# Designing a minibinder against rubredoxin

The starting design is a 64-residue helical minibinder that rests mainly on surface loops of its target, a rubredoxin from unclassified Methanocorpusculaceae.

Target: MPNNSYQYINLGTKPSKKCNNVKVYQASGQLGCMSKYKCRPCGYIYDEEVGDVPNVPPKTPFEKIPDTWECPVCGAGKESFAQIE

Starting design: PTPAEIVAAAKEKHPELTDEQADAVLQEAQEIWEQPEIWAGYSDEKAAKIMRNVIEFLIKQALQ

The predicted pose of the binder on its target:
């Protein structure tokens, strides 16, 4: 099981989507490194792969976005978002 | 302001919106408005601003 040489597949104790320096291993999983968050009032999807350009660069984890950021569609704060993937 | 009042004002700005589309937008907006967990933590003023933006977005979705 020599898949740990490049931090692939080694998820530690978290089965989660922490992929800052870890490539997605696609041998059998659809485990994306980047997650999606849905704005509950309007349904806007923040996709960490895409970001909110130019305000938030691509590949920015939702938890790293400044807490002053608002949904670009409806203006709701981060507290109105729910992780969907 | 209520979702009904916001939709009524928005219909004036969107004459291409049919009454059927406006009713669908209002129904969806009302369902969102009635979820208190979404609005907890917002002032009445901020909640109204968010709802106006939601309704505008729903209108644009309906027109596409």
């Amino acid at each position: 099981m020599p898949n740990n040489s490049y931090q692939y597949i080694n998820l530690g104790t978290k089965p989660s989507k922490k992929c800052n320096n870890v490539k997605v291993y696609q041998a059998s999983g659809q485990l994306g490194c980047m997650s999606k968050y849905k704005c509950r009032p309007c349904g806007y999807i923040y996709d960490e792969e895409v970001g909110d350009v130019p305000n938030v660069p691509p590949k920015t984890p939702f938890e790293k976005i400044p807490d002053t950021w608002e949904c670009p569609v409806c203006g709701a704060g981060k507290e109105s978002f729910a992780q969907i993937e | 302001p209520t979702p009904a009042e916001i939709v009524a004002a928005a219909k004036e700005k969107h004459p291409e919106l049919t009454d059927e589309q406006a009713d669908a937008v209002l129904q969806e907006a009302q369902e969102i408005w009635e979820q208190p967990e979404i609005w907890a933590g917002y002032s009445d003023e901020k909640a109204a601003k968010i709802m106006r933006n939601v309704i505008e977005f729903l209108i644009k979705q309906a027109l596409q």

The binder's fourth helix lies across target Pro41, Cys42 and Val73 through Ala76, and reaches target Glu70. Its second and third helices meet target Pro41, while a binder loop extends to target Glu79 and Ser80.

All structures and binding changes here are computed predictions, not measurements. Each trial makes one or two swaps in the template, meaning the best design so far.

1. Q: In helix 3, binder Glu37 grazes target Arg40, and binder Ile38 rests against target Arg40 and Pro41. Does p.Glu37Trp/p.Ile38Val at least match the template? A: No, it is predicted to fall far short. No reliable bound arrangement emerges, so contacts cannot show whether the added bulk or the shortened side chain is responsible.

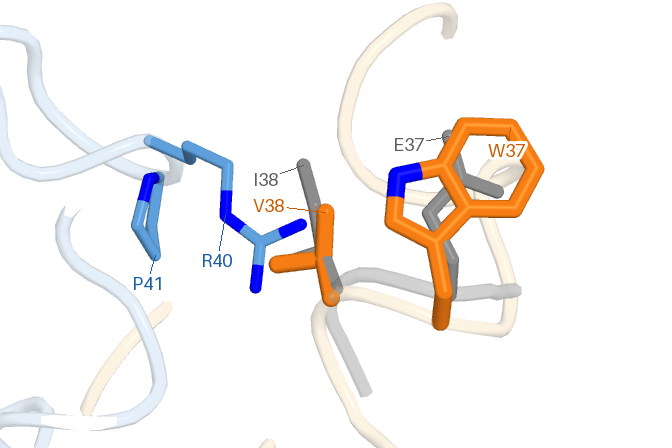
The p.Glu37Trp/p.Ile38Val swaps, with old side chains gray, new ones orange, and target Arg40 and Pro41 blue. Each close-up shows one of several predicted models, with close polar atoms joined by dashes; the text counts only contacts that most of the models share.

2. Q: Binder Ser43, in a loop, has no lasting target contact, while Ile50 in helix 4 touches target Pro41, Cys74 and Ala76. Does p.Ser43Asp/p.Ile50Val enhance affinity? A: No, predicted affinity is diminished. Valine keeps those partners. Binder Lys49 gains a salt bridge to target Glu70, but binder Lys46 loses its hydrogen bond to the target Gly75 backbone. That loss or a looser fit may contribute.

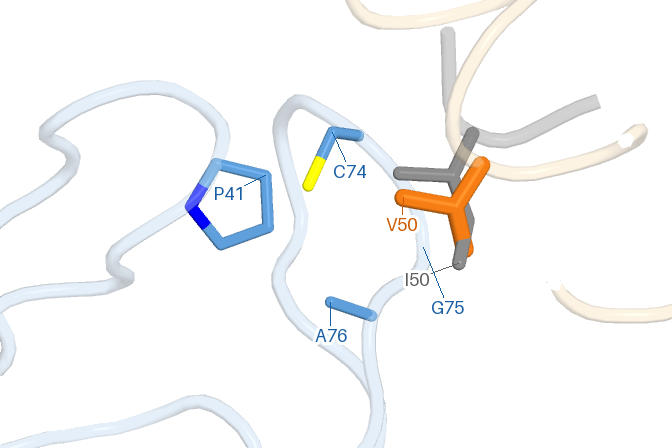
The p.Ile50Val swap beside target Pro41, Cys74, Gly75 and Ala76.

3. Q: Binder Phe57, in helix 4, leans on target Cys42 and Val73. Is p.Phe57His likely to make the binder stickier? A: Yes, it is predicted to be stickier, and it becomes the template. Histidine retains only the target Val73 contact. The contacts do not explain the gain, though a smaller, more polar ring may suit this edge of the interface.

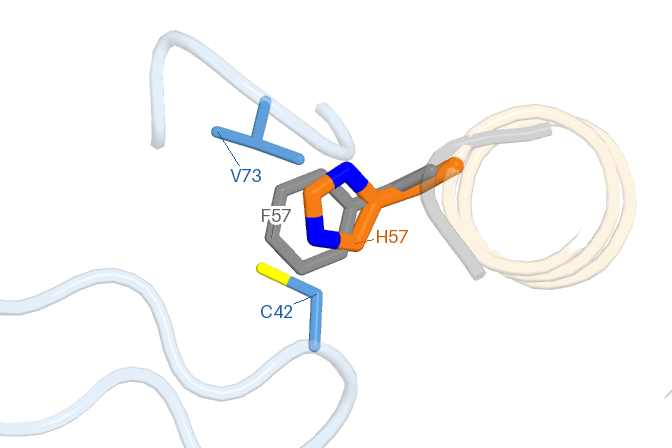
The p.Phe57His swap beside target Cys42 and Val73.

4. Q: Binder Ile32, in helix 2, touches target Pro41, and binder Ile50 covers target Pro41, Cys74 and Ala76. Is p.Ile32Pro/p.Ile50Asp at least as good as the template? A: No, it is predicted to be far worse, with no dependable placement on the target. Proline may disrupt the helix, and aspartate would put a charge against a largely nonpolar patch.

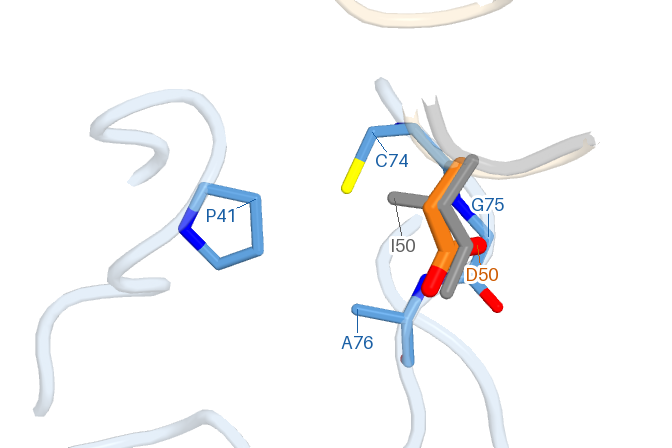
The p.Ile50Asp swap, overlaid on the template's pose, near target Pro41, Cys74 and Ala76.

5. Q: Binder Asn53, in helix 4, touches target Cys74 and hydrogen-bonds to its backbone. Does p.Asn53Asp enhance affinity? A: No, computed affinity drops. Aspartate still touches that cysteine but loses the hydrogen bond. The two side chains are similar in shape, so asparagine's ability to donate a hydrogen bond probably matters, and the added charge may also cost something.

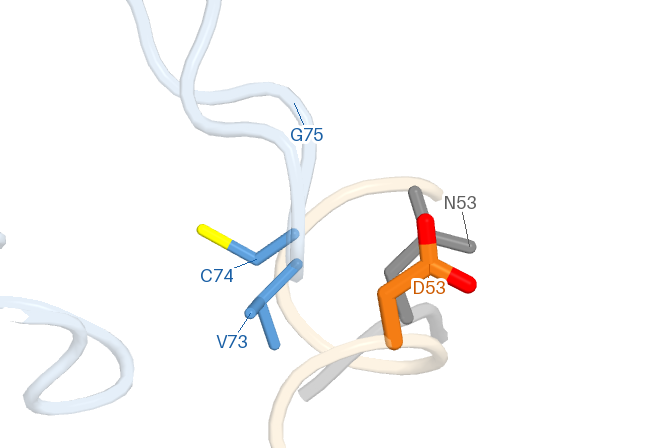
The p.Asn53Asp swap beside target Val73, Cys74 and Gly75.

6. Q: Binder Ile50 and Asn53 both meet target Cys74, the latter bonding to its backbone. Is p.Ile50Tyr/p.Asn53Met likely to be stickier? A: No, it is expected to be far less sticky, and its position on the target is uncertain. Tyrosine may crowd the target loops, while methionine cannot supply the amide's hydrogen bond.

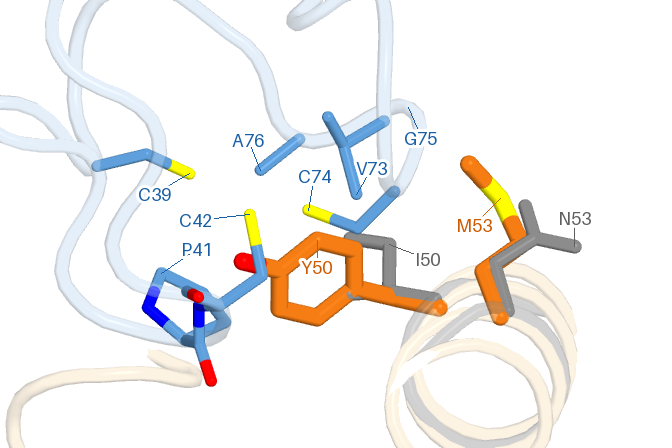
The p.Ile50Tyr/p.Asn53Met swaps, overlaid on the template's pose, near target Pro41, Cys42, Cys74 and Ala76.

7. Q: Binder Ile32 touches target Pro41, and Val54 in helix 4 nestles against target Pro41, Cys42 and Cys74. Does p.Ile32Leu/p.Val54Tyr clear the bar set by the template? A: No, the prediction falls far below it and yields no convincing complex. Tyrosine may be too large for this spot, although the leucine's share is unknown.

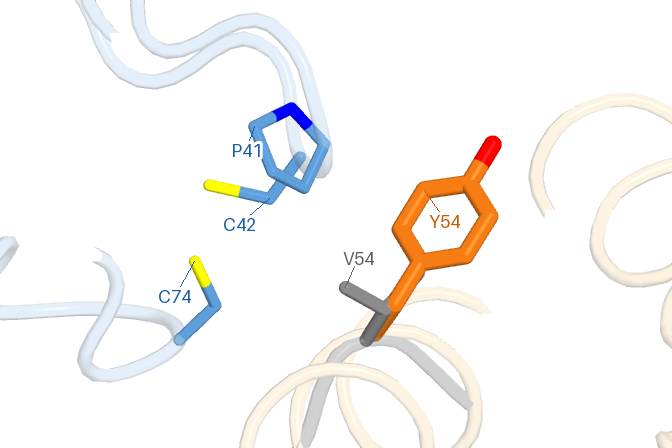
The p.Val54Tyr swap, overlaid on the template's pose, near target Pro41, Cys42 and Cys74.

8. Q: Binder Gly41, in the loop, makes no consistent target contact, while binder Val54 meets target Pro41, Cys42 and Cys74. Does p.Gly41Pro/p.Val54Ile enhance affinity? A: Yes, predicted affinity rises, and both swaps enter the template. The new binder Pro41 touches target Glu79. Binder Ile54 contacts target Pro41 and Cys42, while binder Ile50 loses touch with target Pro41. A stiffer loop, fuller nonpolar packing at position 54, or both could explain the gain.

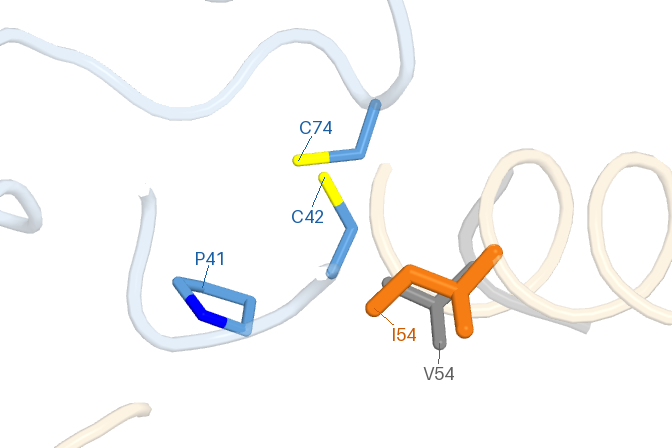
The p.Val54Ile swap beside target Pro41, Cys42 and Cys74.

9. Q: Binder Ile6, in helix 1, has no regular target partner. Binder Lys46, in helix 4, forms a salt bridge with target Glu70 and a hydrogen bond to the target Gly75 backbone. Is p.Ile6Met/p.Lys46Arg likely to be stickier? A: Yes, it is modelled as stickier, and both swaps carry forward. Arginine keeps both interactions, methionine gains none, and binder Ile54 now reaches target Cys74. A subtle change in seating may help, but neither swap can take sole credit.

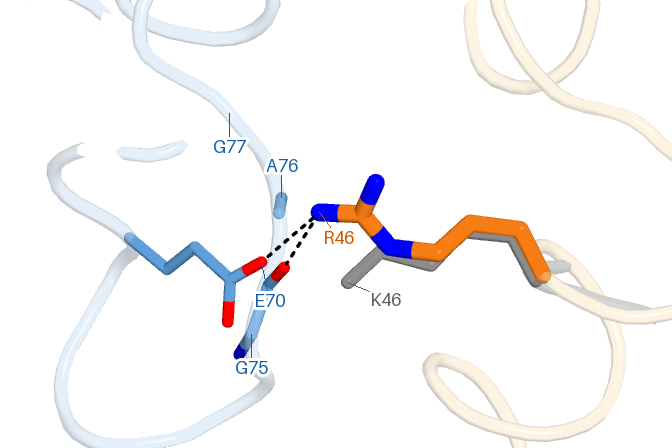
The p.Lys46Arg swap beside target Glu70 and Gly75.

10. Q: Binder Glu34, in helix 2, has no lasting target contact, and binder Glu37 only brushes target Arg40. Is p.Glu34Asp/p.Glu37Asp at least as good as the template? A: Yes, it roughly matches it in the prediction, but the template stays. Binder Asp37 forms a salt bridge with target Arg40, while binder Asp34 finds no partner. Competition from water may leave the new charge pair with little net value.

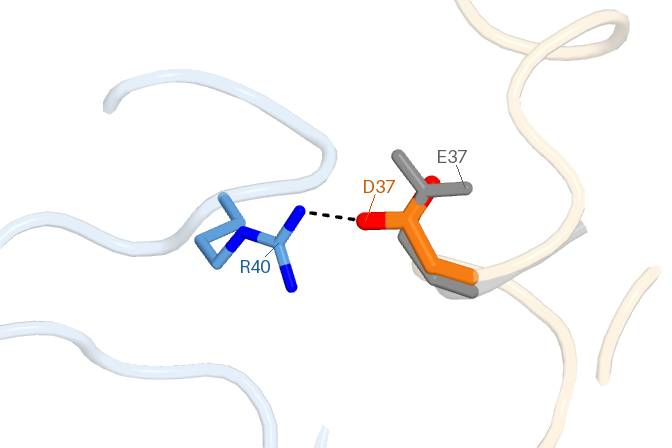
The p.Glu37Asp swap beside target Arg40.

11. Q: Binder Ile38 touches target Pro41, and binder Ile54 covers target Pro41, Cys42 and Cys74. Does p.Ile38Val/p.Ile54Val enhance affinity? A: No, modelled affinity is diminished. Both valines keep those partners, and binder Ile50 even regains target Pro41. Each swap removes a carbon, so the same contacts may be less snug.

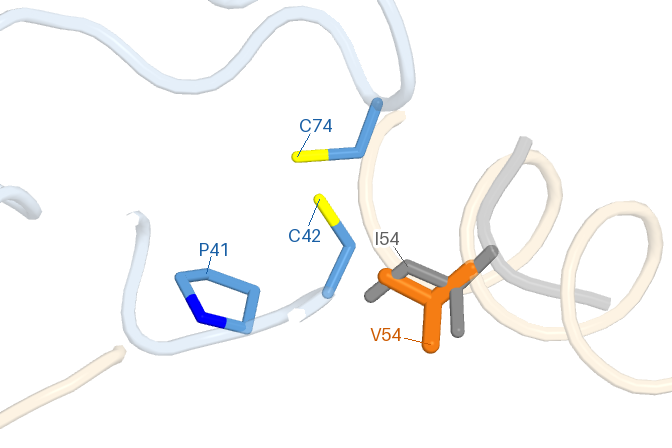
The p.Ile54Val swap beside target Pro41, Cys42 and Cys74.

12. Q: Binder Ile38 meets target Pro41. In the binder's loop, Tyr42 lies against target Ala76 and Glu79 and hydrogen-bonds to target Ser80 and the Gly77 backbone. Is p.Ile38Met/p.Tyr42Met likely to be stickier? A: No, it is predicted to be much less sticky. Binder Met38 touches target Arg40 and Pro41, but binder Met42 merely grazes target Ser80, and binder Pro41 loses target Glu79. Losing tyrosine's ring and hydroxyl is a plausible cause, though it is not tested alone.

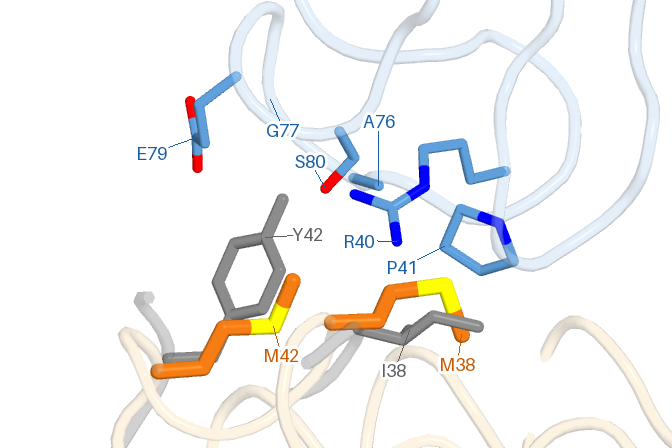
The p.Ile38Met/p.Tyr42Met swaps beside target Arg40, Pro41, Gly77, Glu79 and Ser80.

13. Q: Binder Ile50 now lies along target Cys74, Gly75 and Ala76, and binder Asn53 bonds to the target Cys74 backbone. Does p.Ile50Leu/p.Asn53Leu measure up to the template? A: No, it is computed to fall far short, with no trustworthy binding geometry. Leucine branches differently from isoleucine and lacks asparagine's amide, so both fit and hydrogen bonding may suffer.

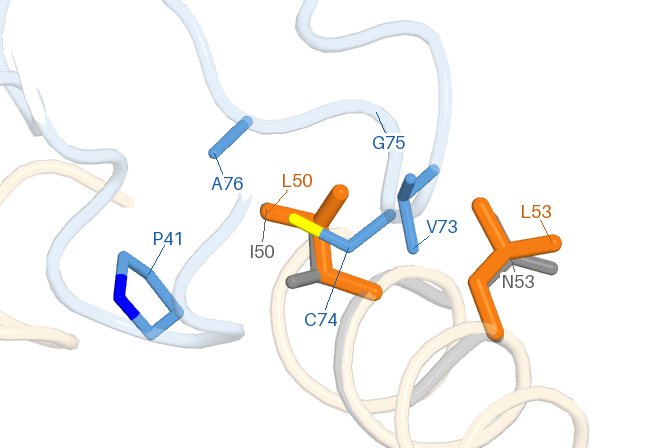
The p.Ile50Leu/p.Asn53Leu swaps, overlaid on the template's pose, near target Cys74, Gly75 and Ala76.

14. Q: Binder Glu37 skims target Arg40, while binder Arg46 pairs with target Glu70 and bonds to the target Gly75 backbone. Does p.Glu37Asp/p.Arg46Tyr enhance affinity? A: No, predicted affinity falls sharply. Aspartate again pairs with target Arg40. Tyrosine hydrogen-bonds to both of arginine's partners, but the salt bridge is gone. Since the aspartate is tolerated in trial 10, losing the positive charge at position 46 is the likelier cause.

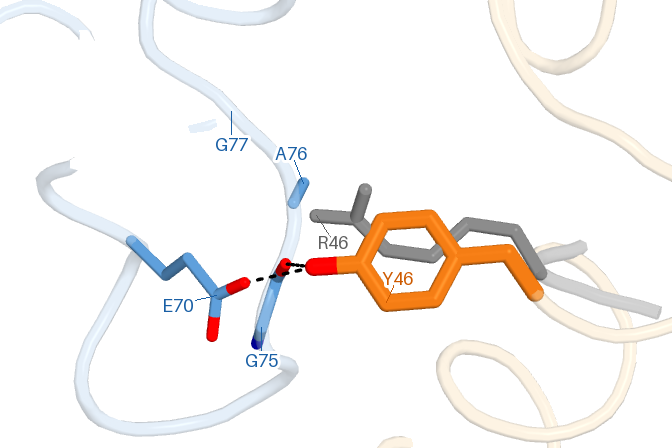
The p.Arg46Tyr swap beside target Glu70 and Gly75.

15. Q: Binder Tyr42 hydrogen-bonds to target Gly77 and Ser80, and binder Asn53 to target Cys74. Is p.Tyr42Lys/p.Asn53Tyr likely to be stickier? A: No, it is expected to be far less sticky, and no clear docking emerges. Flexible lysine probably substitutes poorly for a flat ring, and tyrosine may be too long to bond as asparagine does.

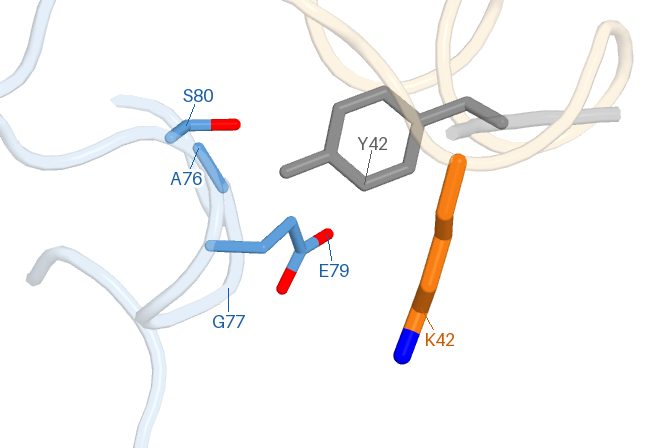
The p.Tyr42Lys swap beside target Ala76, Gly77, Glu79 and Ser80.

16. Q: Binder Arg46 engages target Glu70 and Gly75, while Ala62, late in helix 4, has no persistent target contact. Does p.Arg46Lys/p.Ala62Val clear the template's bar? A: Yes, it is predicted to be about equal, and the template is retained. Lysine keeps the salt bridge and backbone hydrogen bond, and valine adds no contact. Either positive side chain seems to serve, which cautions against crediting arginine alone in trial 9.

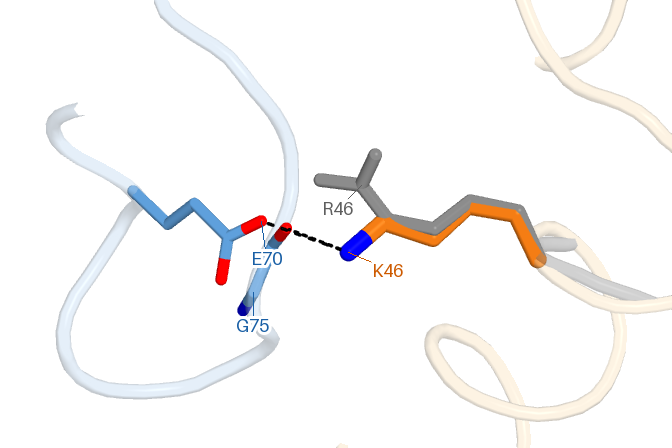
The p.Arg46Lys swap near target Glu70 and Gly75, with the old binder overlaid on the new pose.

17. Q: Binder Pro41 rests on target Glu79, and binder Ile50 on target Cys74, Gly75 and Ala76. Does p.Pro41His/p.Ile50Leu enhance affinity? A: No, computed affinity is greatly diminished. Histidine only brushes target Glu79, leucine loses target Cys74, and binder Tyr42 no longer lies against target Ala76 and Glu79. The swaps may loosen both loop and helix, but their effects cannot be separated.

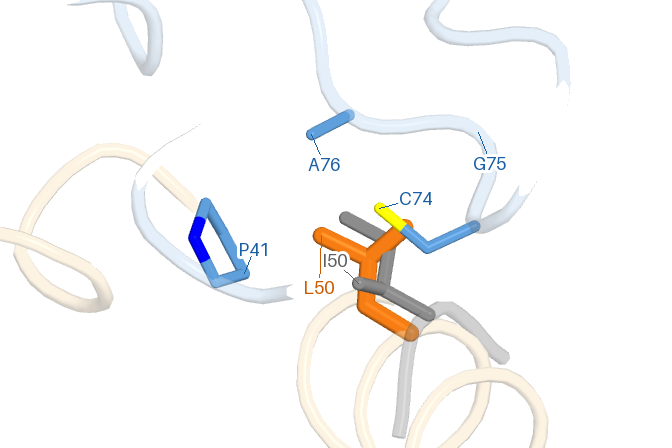
The p.Ile50Leu swap beside target Pro41, Cys74, Gly75 and Ala76.

18. Q: Binder Leu58, in helix 4, makes no sustained contact with the target. Is p.Leu58Lys likely to make the binder stickier? A: No, predicted binding is essentially unchanged, so the template stays. Lysine also finds no target partner, which probably explains why the new charge matters so little.

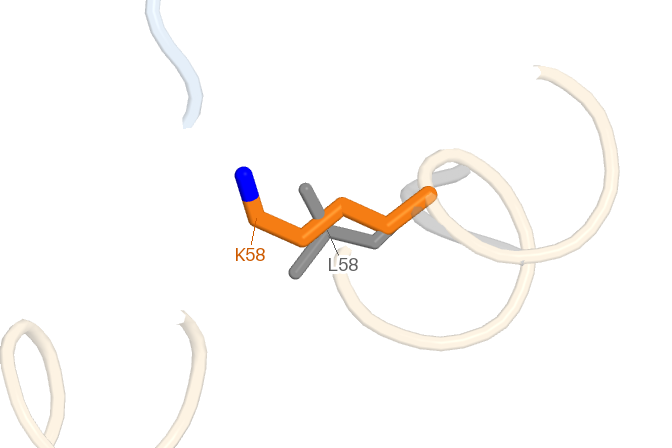
The p.Leu58Lys swap, with no target residue near enough to draw.

19. Q: Binder Ile50 and Ile54 together cover target Pro41, Cys42 and Cys74 through Ala76. Is p.Ile50Ala/p.Ile54Val at least as good as the template? A: No, it is predicted to be far worse and cannot be placed reliably. Shrinking both side chains probably removes too much nonpolar surface from the middle of the interface.

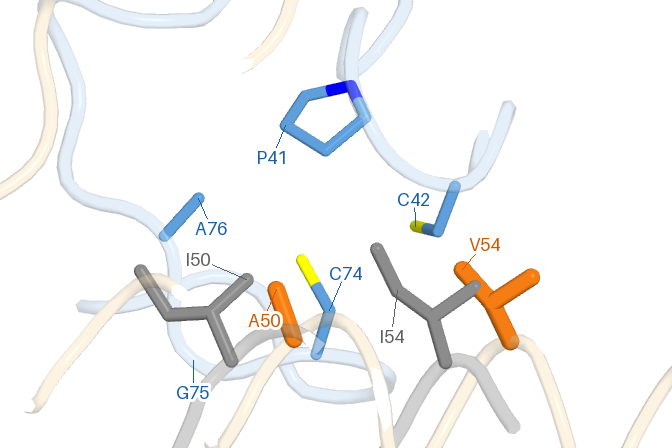
The p.Ile50Ala/p.Ile54Val swaps beside target Pro41, Cys42, Cys74, Gly75 and Ala76.

The best design overall comes from trial 9 and is predicted to bind far better than the start. It carries p.Ile6Met/p.Gly41Pro/p.Lys46Arg/p.Val54Ile/p.Phe57His.

Final design: PTPAEMVAAAKEKHPELTDEQADAVLQEAQEIWEQPEIWAPYSDERAAKIMRNIIEHLIKQALQ

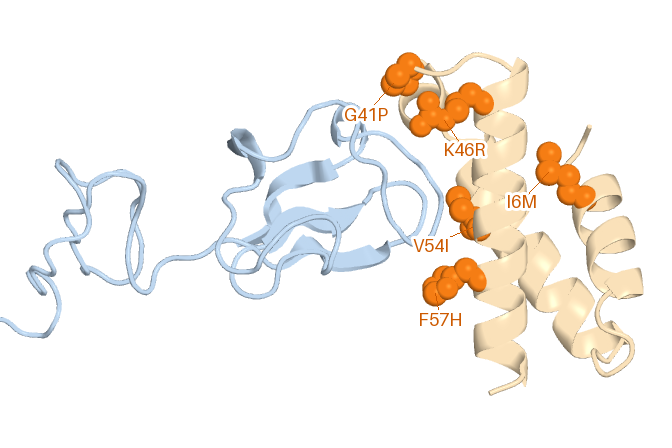
The final complex, with the target pale blue, the binder pale orange, and side chains that differ from the start as orange spheres.

For this target, the predictions favor closely fitted nonpolar side chains over its cysteine-bearing loops. Isoleucines at binder positions 50 and 54 form the center, and those at 32 and 38 flank target Pro41. Around them, the favored binder uses Asn53 to bond to the target Cys74 backbone, arginine or lysine at 46 to reach target Glu70 and Gly75, and Tyr42 to combine ring packing with hydrogen bonds to target Gly77 and Ser80. Histidine is preferred to phenylalanine at binder position 57. Proline at binder position 41 may help, although its gain is seen only together with Ile54.

The predictions argue against shrinking the central isoleucines, replacing them with aromatic rings, or putting leucine or a charge at binder position 50. They also disfavor giving up the binder's tyrosine at 42, positive charge at 46 or amide at 53. Most of these warnings rest on paired swaps, and only the loss of the amide is tested alone.